# Designing a minibinder against PYR1

The target is the abscisic acid receptor PYR1 from Prunus.

Target sequence: MEKGEGSAAEQDAEETTQHHLRIPAGLTQDEFDDLKRIVAEFHKYPVGPGKCSSLLAQRVYAPPDKVWSVVRRFDKPQTYKHFIRSCTVKEGFKMTVGCTRDVNVISGLPAATSTERLDFLDDDRHVTGFSITGGEHRLKNYRSVTTVHGFERDGRIWTVVLESYVVDVPEGNSEEDTRLFADTVVKLNLQKLASVTEGLAGDGDAKPQVM

Starting binder: MTKKEVVIKLLNLIIELMEVEEELDSSSSSGSEEERKKLKKKIKELKKEINELIDKYGMHYIVDFLHG

The two are predicted to dock like this:
């Protein structure tokens, strides 16, 4: 009776991401120390050959509730994400786990589509995640998690947004090129989130009496 | 330019292209023909610059990631 070793070797090679070991660019050590448990809880993925994963951070000078109010809108990703021409949801849409959105994700080139599923939404903990389940693109099996965290020091408040993802490395592409593309898209979108929410905070919460 | 710098520039050009296209679409009911002509010219220039950058640095995989 022969034993197959290929299956066992594949299981032994599968690991999880090491996001909890390295501080993301743009965070202080103090911020990272406060967030290590959140990273371990929400921002780790099983990875193995053919997978690419990363964790990105964005500091936002706005209250965490304002940032969350934008991030939580699964039906309105265009509010803070680039590359979205339109986003549609079904008639009678309810923002509950398992709901989907259809996104046209490119302009100036032949149109691409993305069908995306809300995996979880926790308003108490400011945690949300989605998966790309279909569409005309090469980001197969893309999953991501976004978490929003408030900080206060010396009477000043600010927010750190963490976004992580895992995705298949497309055949014929390197992991490095896949990571470079995906990280750049996420970073540009997080920068827009910061700009948008810092503007909202200025409009609604910038009055001196809150200081 | 490094590969990272090229990817960042390319994606920002695509963002700008989308913004100009949106401006052209919204101007169809209120904009002057001269302004619309300027926007169409800008779109052509951005598309050309994007394609030239892709060809120069071998970045066709960016299009593949954005388009299936």
């Amino acid at each position: 009776m022969e034993k197959g070793e290929g299956s066992a070797a594949e299981q032994d090679a599968e690991e999880t991401t090491q996001h909890h070991l390295r501080i993301p660019a743009g965070l202080t050590q103090d911020e990272f120390d406060d967030l290590k448990r959140i990273v371990a809880e929400f921002h780790k993925y099983p990875v193995g050959p053919g997978k690419c994963s990363s964790l990105l951070a964005q500091r936002v000078y706005a209250p965490p509730d304002k940032v969350w109010s934008v991030v939580r809108r699964f039906d309105k990703p265009q509010t803070y994400k680039h590359f979205i021409r339109s986003c549609t949801v079904k008639e009678g849409f309810k923002m509950t786990v398992g709901c989907t959105r259809d996104v046209n994700v490119i302009s100036g080139l032949p149109a691409a589509t993305s069908t995306e599923r809300l995996d979880f939404l926790d308003d108490d903990r400011h945690v949300t995640g989605f998966s790309i389940t279909g569409g005309e693109h090469r980001l197969k099996n893309y999953r991501s998690v976004t978490t929003v965290h408030g900080f206060e020091r010396d009477g000043r408040i600010w927010t750190v947004v963490l976004e992580s993802y895992v995705v298949d490395v497309p055949e014929g592409n390197s992991e490095e090129d896949t990571r470079l593309f995906a990280d750049t898209v996420v970073k540009l979108n997080l920068q827009k989130l910061a700009s948008v929410t810092e503007g909202l905070a200025g409009d609604g919460d910038a009055k001196p009496q809150v200081m | 330019m490094t590969k990272k710098e090229v990817v960042i520039k390319l994606l920002n050009l695509i963002i700008e292209l989308m913004e100009v296209e949106e401006e052209l679409d919204s101007s169809s009911s209120s904009g002057s023909e001269e302004e619309r002509k300027k926007l169409k010219k800008k779109i052509k220039e951005l598309k050309k610059e994007i394609n030239e950058l892709i060809d120069k640095y071998g970045m066709h995989y960016i299009v593949d990631f954005l388009h299936g």

Every structure and binding change described here is a computational prediction, not a measurement.

1. Would dropping I14L/M18T/D64E/H67F mean missing a predicted gain in binding? In the starting binder, our first working design, I14 and M18 rest on target F83, with M18 also reaching I106. Binder D64 grazes target R138, and H67 meets target P110. Result: No, drop it; predicted binding declines. L14 adds target L109 and F67 makes a backbone hydrogen bond with target A111, but T18 loses F83. Uncovering that aromatic ring may outweigh the gains.

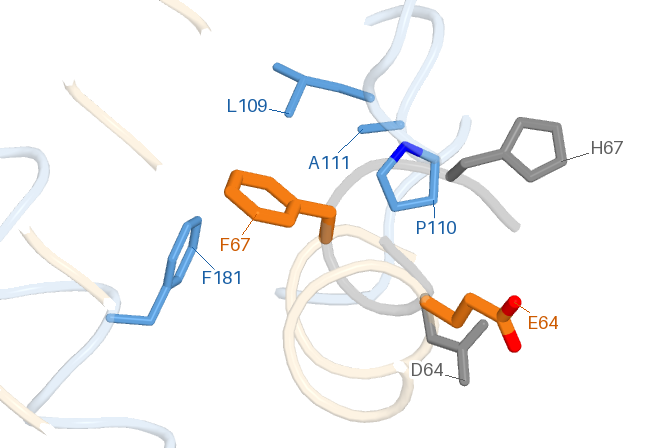
H67F and D64E near target P110 and A111, with the old binder overlaid on the new pose, old side chains gray, new ones orange and target residues blue. In every panel, a dashed line is a polar contact in that particular model; the text counts only contacts that most of the models share.

2. How does L17R/Y61I/I62V/D64E stack up against the working design? Binder Y61 lies against target D177 and I62 against target F181, while L17 and D64 brush target S107 and R138. Result: Far behind it in predicted binding. The binder shifts, and R17 hydrogen-bonds to the backbone of target S107, but I61, V62 and E64 make little or no contact. The smaller side chains at 61 and 62 may loosen the third helix's hold.

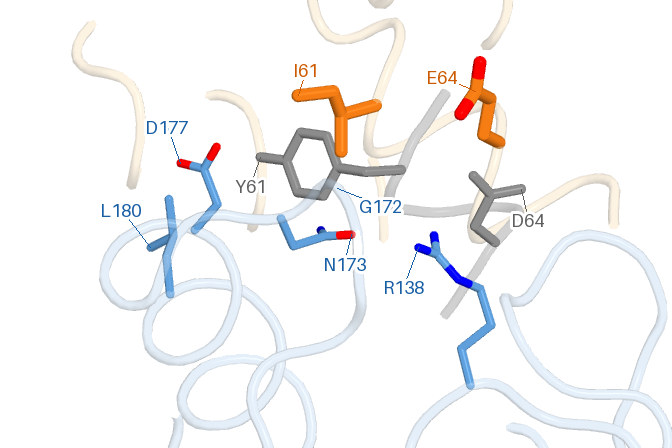
Y61I and D64E, with target R138, N173 and D177.

3. If we make I15F/L17F/I62T/F65I, do we lose predicted affinity? Binder I15 touches target H82 and F83, and L17 grazes target S107. I62 and F65 share target F181, with F65 also meeting target P170 and T178. Result: Yes, predicted affinity falls sharply. The binder moves, and F15 loses target F83, although F17 gains target I106 and both T62 and I65 retain F181. A bulky ring may fit poorly at 15, but its effect is not isolated.

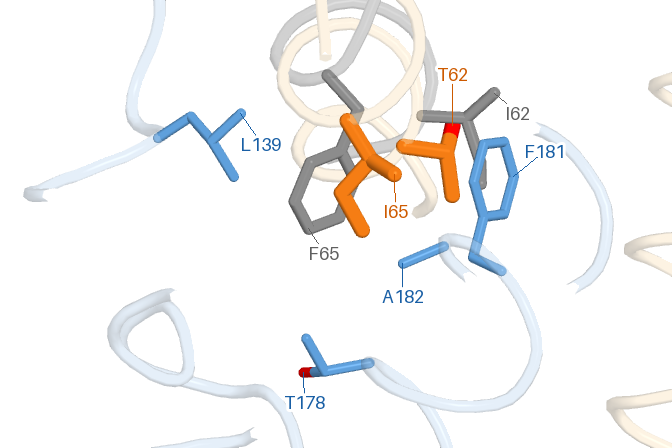
F65I and I62T near target L139, F181 and A182, with the old binder overlaid on the new pose.

4. True or false: I8L/L11W/I14V/Y61K would cost some modelled binding. Binder I8 skims target T184, L11 sits against target F83, T184 and L188, I14 shares F83, and Y61 meets target D177. Result: True, binding is predicted to weaken. L8 reaches target L188, W11 adds target F181 and V14 adds target S107, while K61 leaves D177. Contacts alone do not explain the decline, since several are gained.

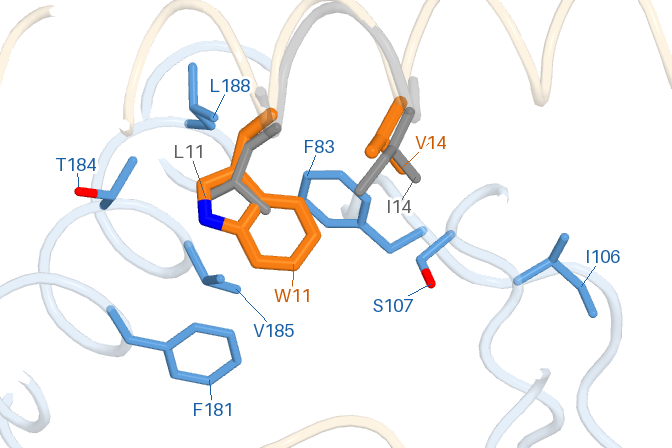
L11W and I14V among target F83, S107, F181 and L188.

5. Suppose you are considering ordering I15W/E21L/D64Q/L66V: is it predicted to bind better or worse than the working design? Binder I15 touches target H82 and F83, E21 hydrogen-bonds to target S107, D64 grazes target R138, and L66 meets target I106 and F181. Result: Worse; predicted binding drops steeply. The binder cannot be placed reliably, so its new contacts are unknown. Crowding by tryptophan at 15 is one possibility, echoing design 3.

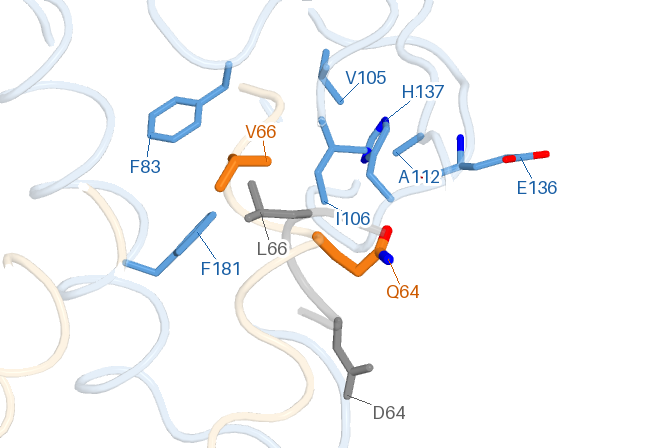
L66V and D64Q laid onto the earlier pose, near target I106, H137 and F181.

6. Would leaving out I62M/F65I/G68H mean missing a computed gain in binding? Binder I62 and F65 share target F181, F65 also touches target P170 and T178, and G68 makes a backbone hydrogen bond with target E136. Result: No, it is predicted to bind about the same. H68 loses that bond, but M62 and I65 keep F181 and add target D177 and L139, respectively. New packing plausibly offsets the losses, and the working design stays.

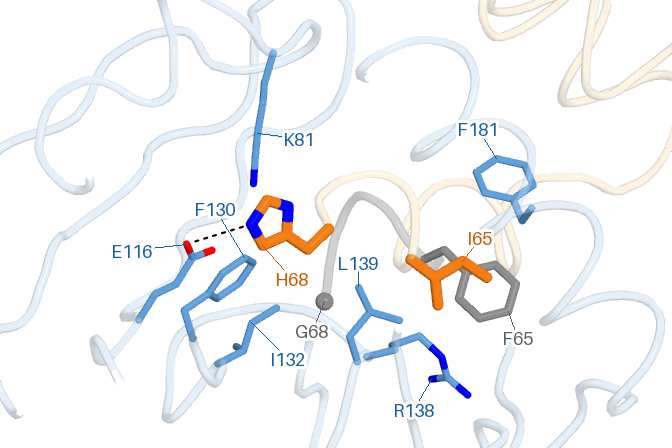
F65I and G68H, with target E116, L139 and F181.

7. How does E21Q/Y61A/I62G compare with the working design? Binder E21 hydrogen-bonds to target S107, while Y61 and I62 lean on target D177 and F181. Result: Roughly level in predicted binding, so it is not adopted. In a shifted pose, Q21 meets target R85 and I106, and A61 meets target P170 and N173. G62 scarcely reaches F181, but binder V7 and L10 now cover that ring, which may compensate.

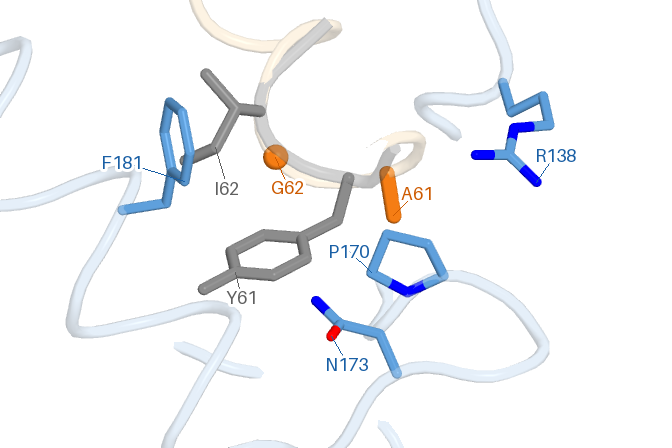
Y61A and I62G near target P170, N173 and F181, with the old binder overlaid on the new pose.

8. If we make K3L/K47M/I62L/V63M, do we lose modelled affinity? Binder K3 forms a salt bridge with target D177 and touches L180. K47 meets target G108, I62 meets target F181, and V63 has no stable contact. Result: No, we gain predicted affinity, and this becomes the working design. L3 gives up the salt bridge, M47 and L62 keep their partners, and M63 grazes target P110. The binder resettles, bringing V7, L11 and I14 onto target F181, V185 and I106, respectively. This broader hydrophobic fit may explain the gain, though no single replacement can be credited.

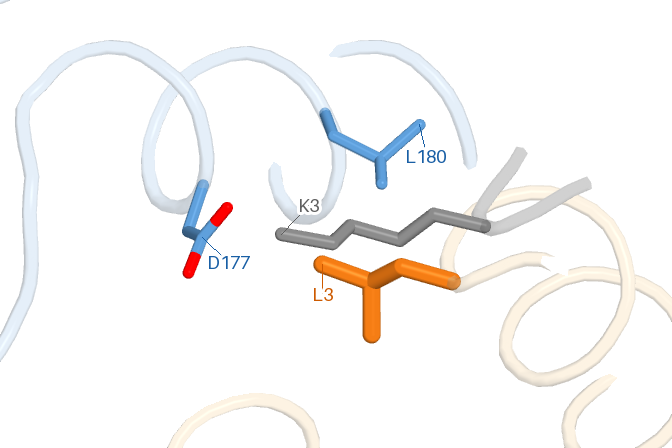
K3L beside target D177 and L180.

9. True or false: I50F/L62I/H67S would cost some computed binding. In the new working design, I50 touches target L109, L62 touches target F181, and H67 nestles among target V105, S114 and H137. Result: True, much of the predicted binding is lost. F50 and I62 keep the same partners, but S67 only brushes its neighbours. Serine may be too small to fill this recess, although the other replacements could contribute.

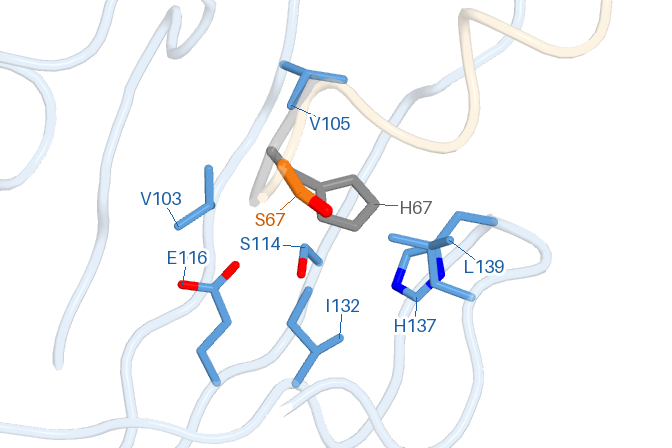
H67S among target V105, S114 and H137.

10. If you are thinking of ordering V7F/I14Y, is its predicted binding better or worse? Binder V7 lies against target L180, F181 and T184, and I14 against target F83, I106 and L109. Result: Worse; modelled binding drops a long way. No dependable pose emerges. Both original residues are closely surrounded, so there may be too little room for one or both aromatic rings.

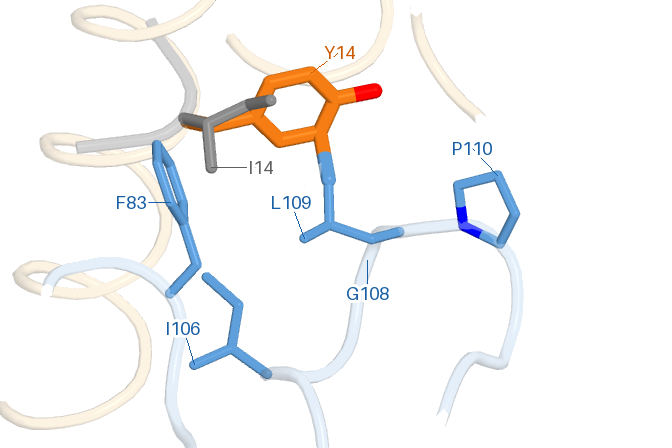
I14Y, with target F83, I106 and L109.

11. Would dropping D64A/L66F mean missing a modelled gain in binding? Binder D64 now forms a salt bridge with target R138 and touches its neighbours H137 and L139, while L66 rests on target F83. Result: No, drop it; predicted binding declines sharply. A64 hardly reaches R138, and F66 moves to target I106 and F181. The binder shifts, undoing the packing that V7, L11 and I14 gained in design 8. The lost charge pair, the larger ring or both could be responsible.

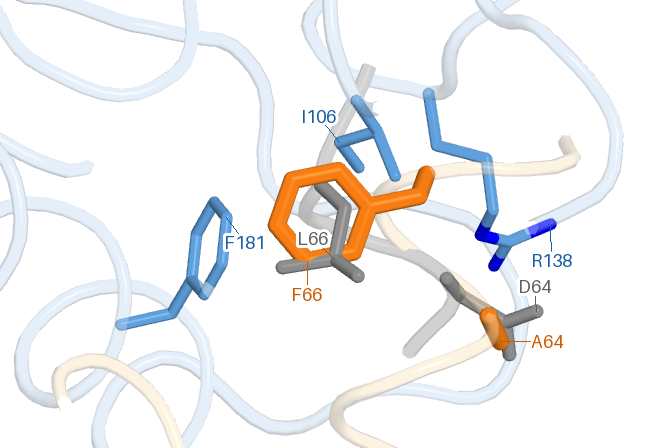
L66F and D64A near target I106, R138 and F181, with the old binder overlaid on the new pose.

12. How does N51Y/M59Y/L62I/L66S stack up against the working design? Binder N51 skims target L109 and P110, M59 and L62 share target F181, and L66 meets target F83. Result: Far behind it in predicted binding. The pose changes, with Y51 settling on L109 and I62 keeping F181, but Y59 loses steady contact and S66 trades F83 for P110. Less hydrophobic cover on the two target phenylalanines is a likely cause.

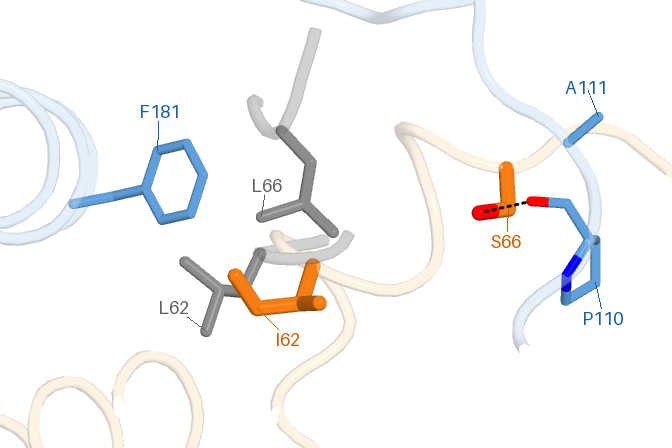
L66S and L62I near target P110 and F181, with the old binder overlaid on the new pose.

13. If we make E21Y/N51F/Y61M/L62M, do we lose computed affinity? Binder E21 forms a salt bridge with target R85, N51 grazes target L109 and P110, and L62 meets target F181. Y61 touches target R138, P170, N173 and F181 and hydrogen-bonds to the backbone of target E171. Result: Yes, predicted affinity falls steeply. The pose is too uncertain to interpret. Removing the charge at 21 and the hydroxyl at 61 might contribute, but the cause is unresolved.

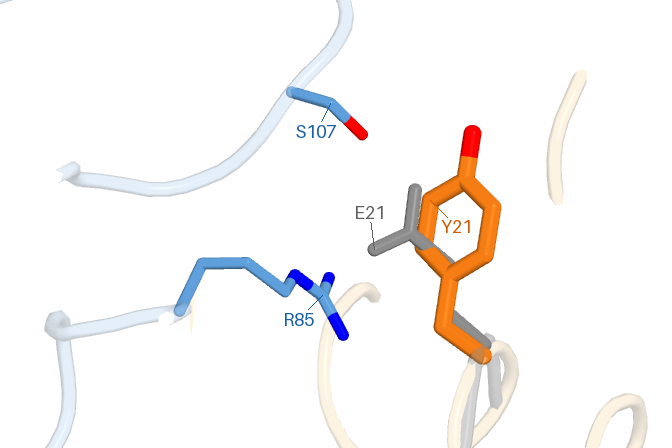
E21Y laid onto the earlier pose, beside target R85 and S107.

14. True or false: L3K/H67Q would cost some modelled binding. Binder L3 touches target L180, and H67 sits among target V105, S114 and H137. Result: False; it gains predicted binding and becomes the working design. K3 restores the salt bridge with target D177, Q67 fits against target S114, I132 and H137, and binder D64 adds a hydrogen bond to the backbone of target R138. The charge pair probably helps, while glutamine seems to preserve the reach that serine lacks.

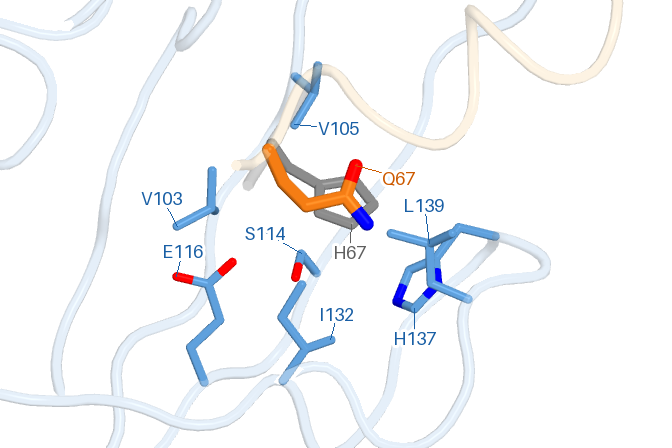
H67Q among target S114, I132 and H137.

15. Suppose you might order N51Y/M59F/Q67H: is its predicted binding better or worse? Binder N51 brushes target L109, M59 rests on target F181, and Q67 meets target S114, I132 and H137. Result: Better; predicted binding improves, and all three replacements carry forward. Y51 lies against L109, F59 keeps F181, and H67 meets target I132 and Y142. Binder L17 also reaches L109, and the G68 backbone hydrogen-bonds to target R101. Aromatic rings plausibly suit these hydrophobic partners, though design 12 shows that Y51 does not guarantee a gain.

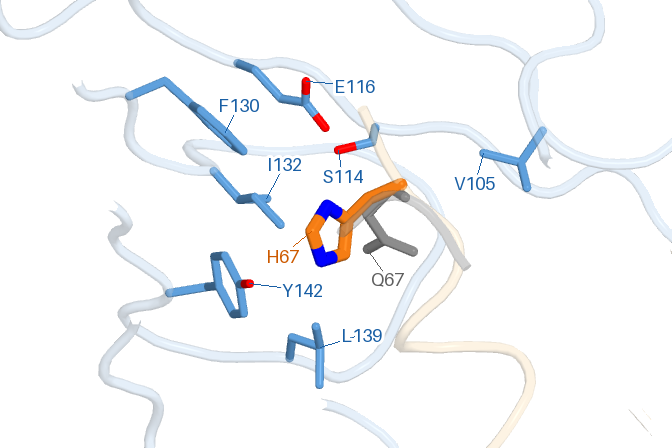
Q67H, with target S114, I132 and Y142.

16. Would skipping Y61A/G68M mean missing a computed gain in binding? Binder Y61 touches target R138, P170, E171, N173 and F181, hydrogen-bonding to the E171 backbone. The G68 backbone hydrogen-bonds to target K81, R101 and E116. Result: No, predicted binding is about the same, and the working design stays. A61 keeps only R138, but M68 reaches target Y142 and A182, and binder L10 meets F181. New hydrophobic packing may balance the lost contacts.

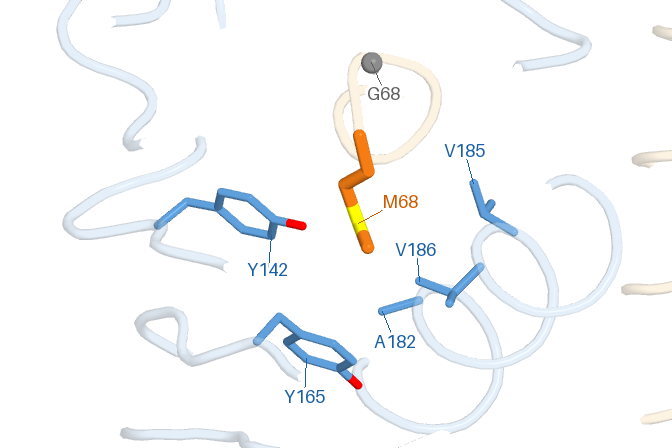
G68M near target Y142 and A182, with the old binder overlaid on the new pose.

The best overall is design 15, predicted to bind far better than the start, with a confidently modelled interface. Its net replacements are K47M/N51Y/M59F/I62L/V63M, since positions 3 and 67 return to their starting residues.

Final binder: MTKKEVVIKLLNLIIELMEVEEELDSSSSSGSEEERKKLKKKIKELMKEIYELIDKYGFHYLMDFLHG

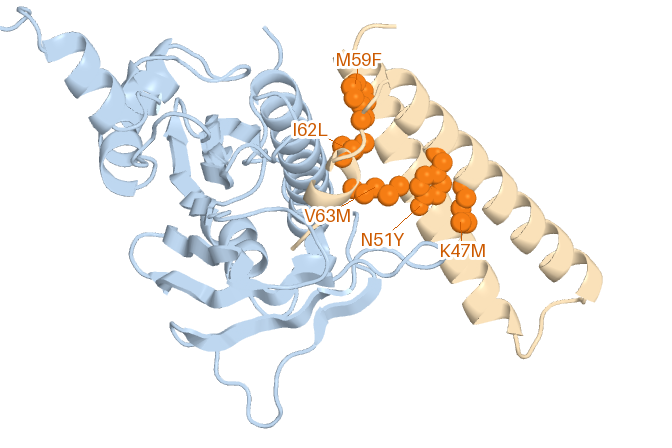
The whole final complex, with the target pale blue, the binder pale orange and side chains that differ from the start shown as orange spheres.

What does PYR1 want from a binder? The predictions favor hydrophobic cover over target F83, F181 and L109. Aliphatic binder residues L11, I14, I15, M18 and L66 surround F83. A mix of aliphatic and aromatic residues, binder V7, F59, Y61, L62 and F65, covers F181, while binder L17, M47, Y51 and M63 enclose L109.

Around this core, the predictions favor complementary charges, pairing binder K3, D25 and D64 with target D177, R85 and R138, respectively. Binder position 67 appears to suit a polar side chain with some reach, such as histidine or glutamine. Positions 61, 65 and 68 can tolerate change when other packing appears.

Because replacements come in groups, the warnings are inferences. The predictions argue against large rings at binder positions 7, 14 and 15, against serine at 67, and against returning L62 to isoleucine. Every design that replaces binder I14, I15, D64 or L66 loses predicted binding, so these are sensible residues to keep.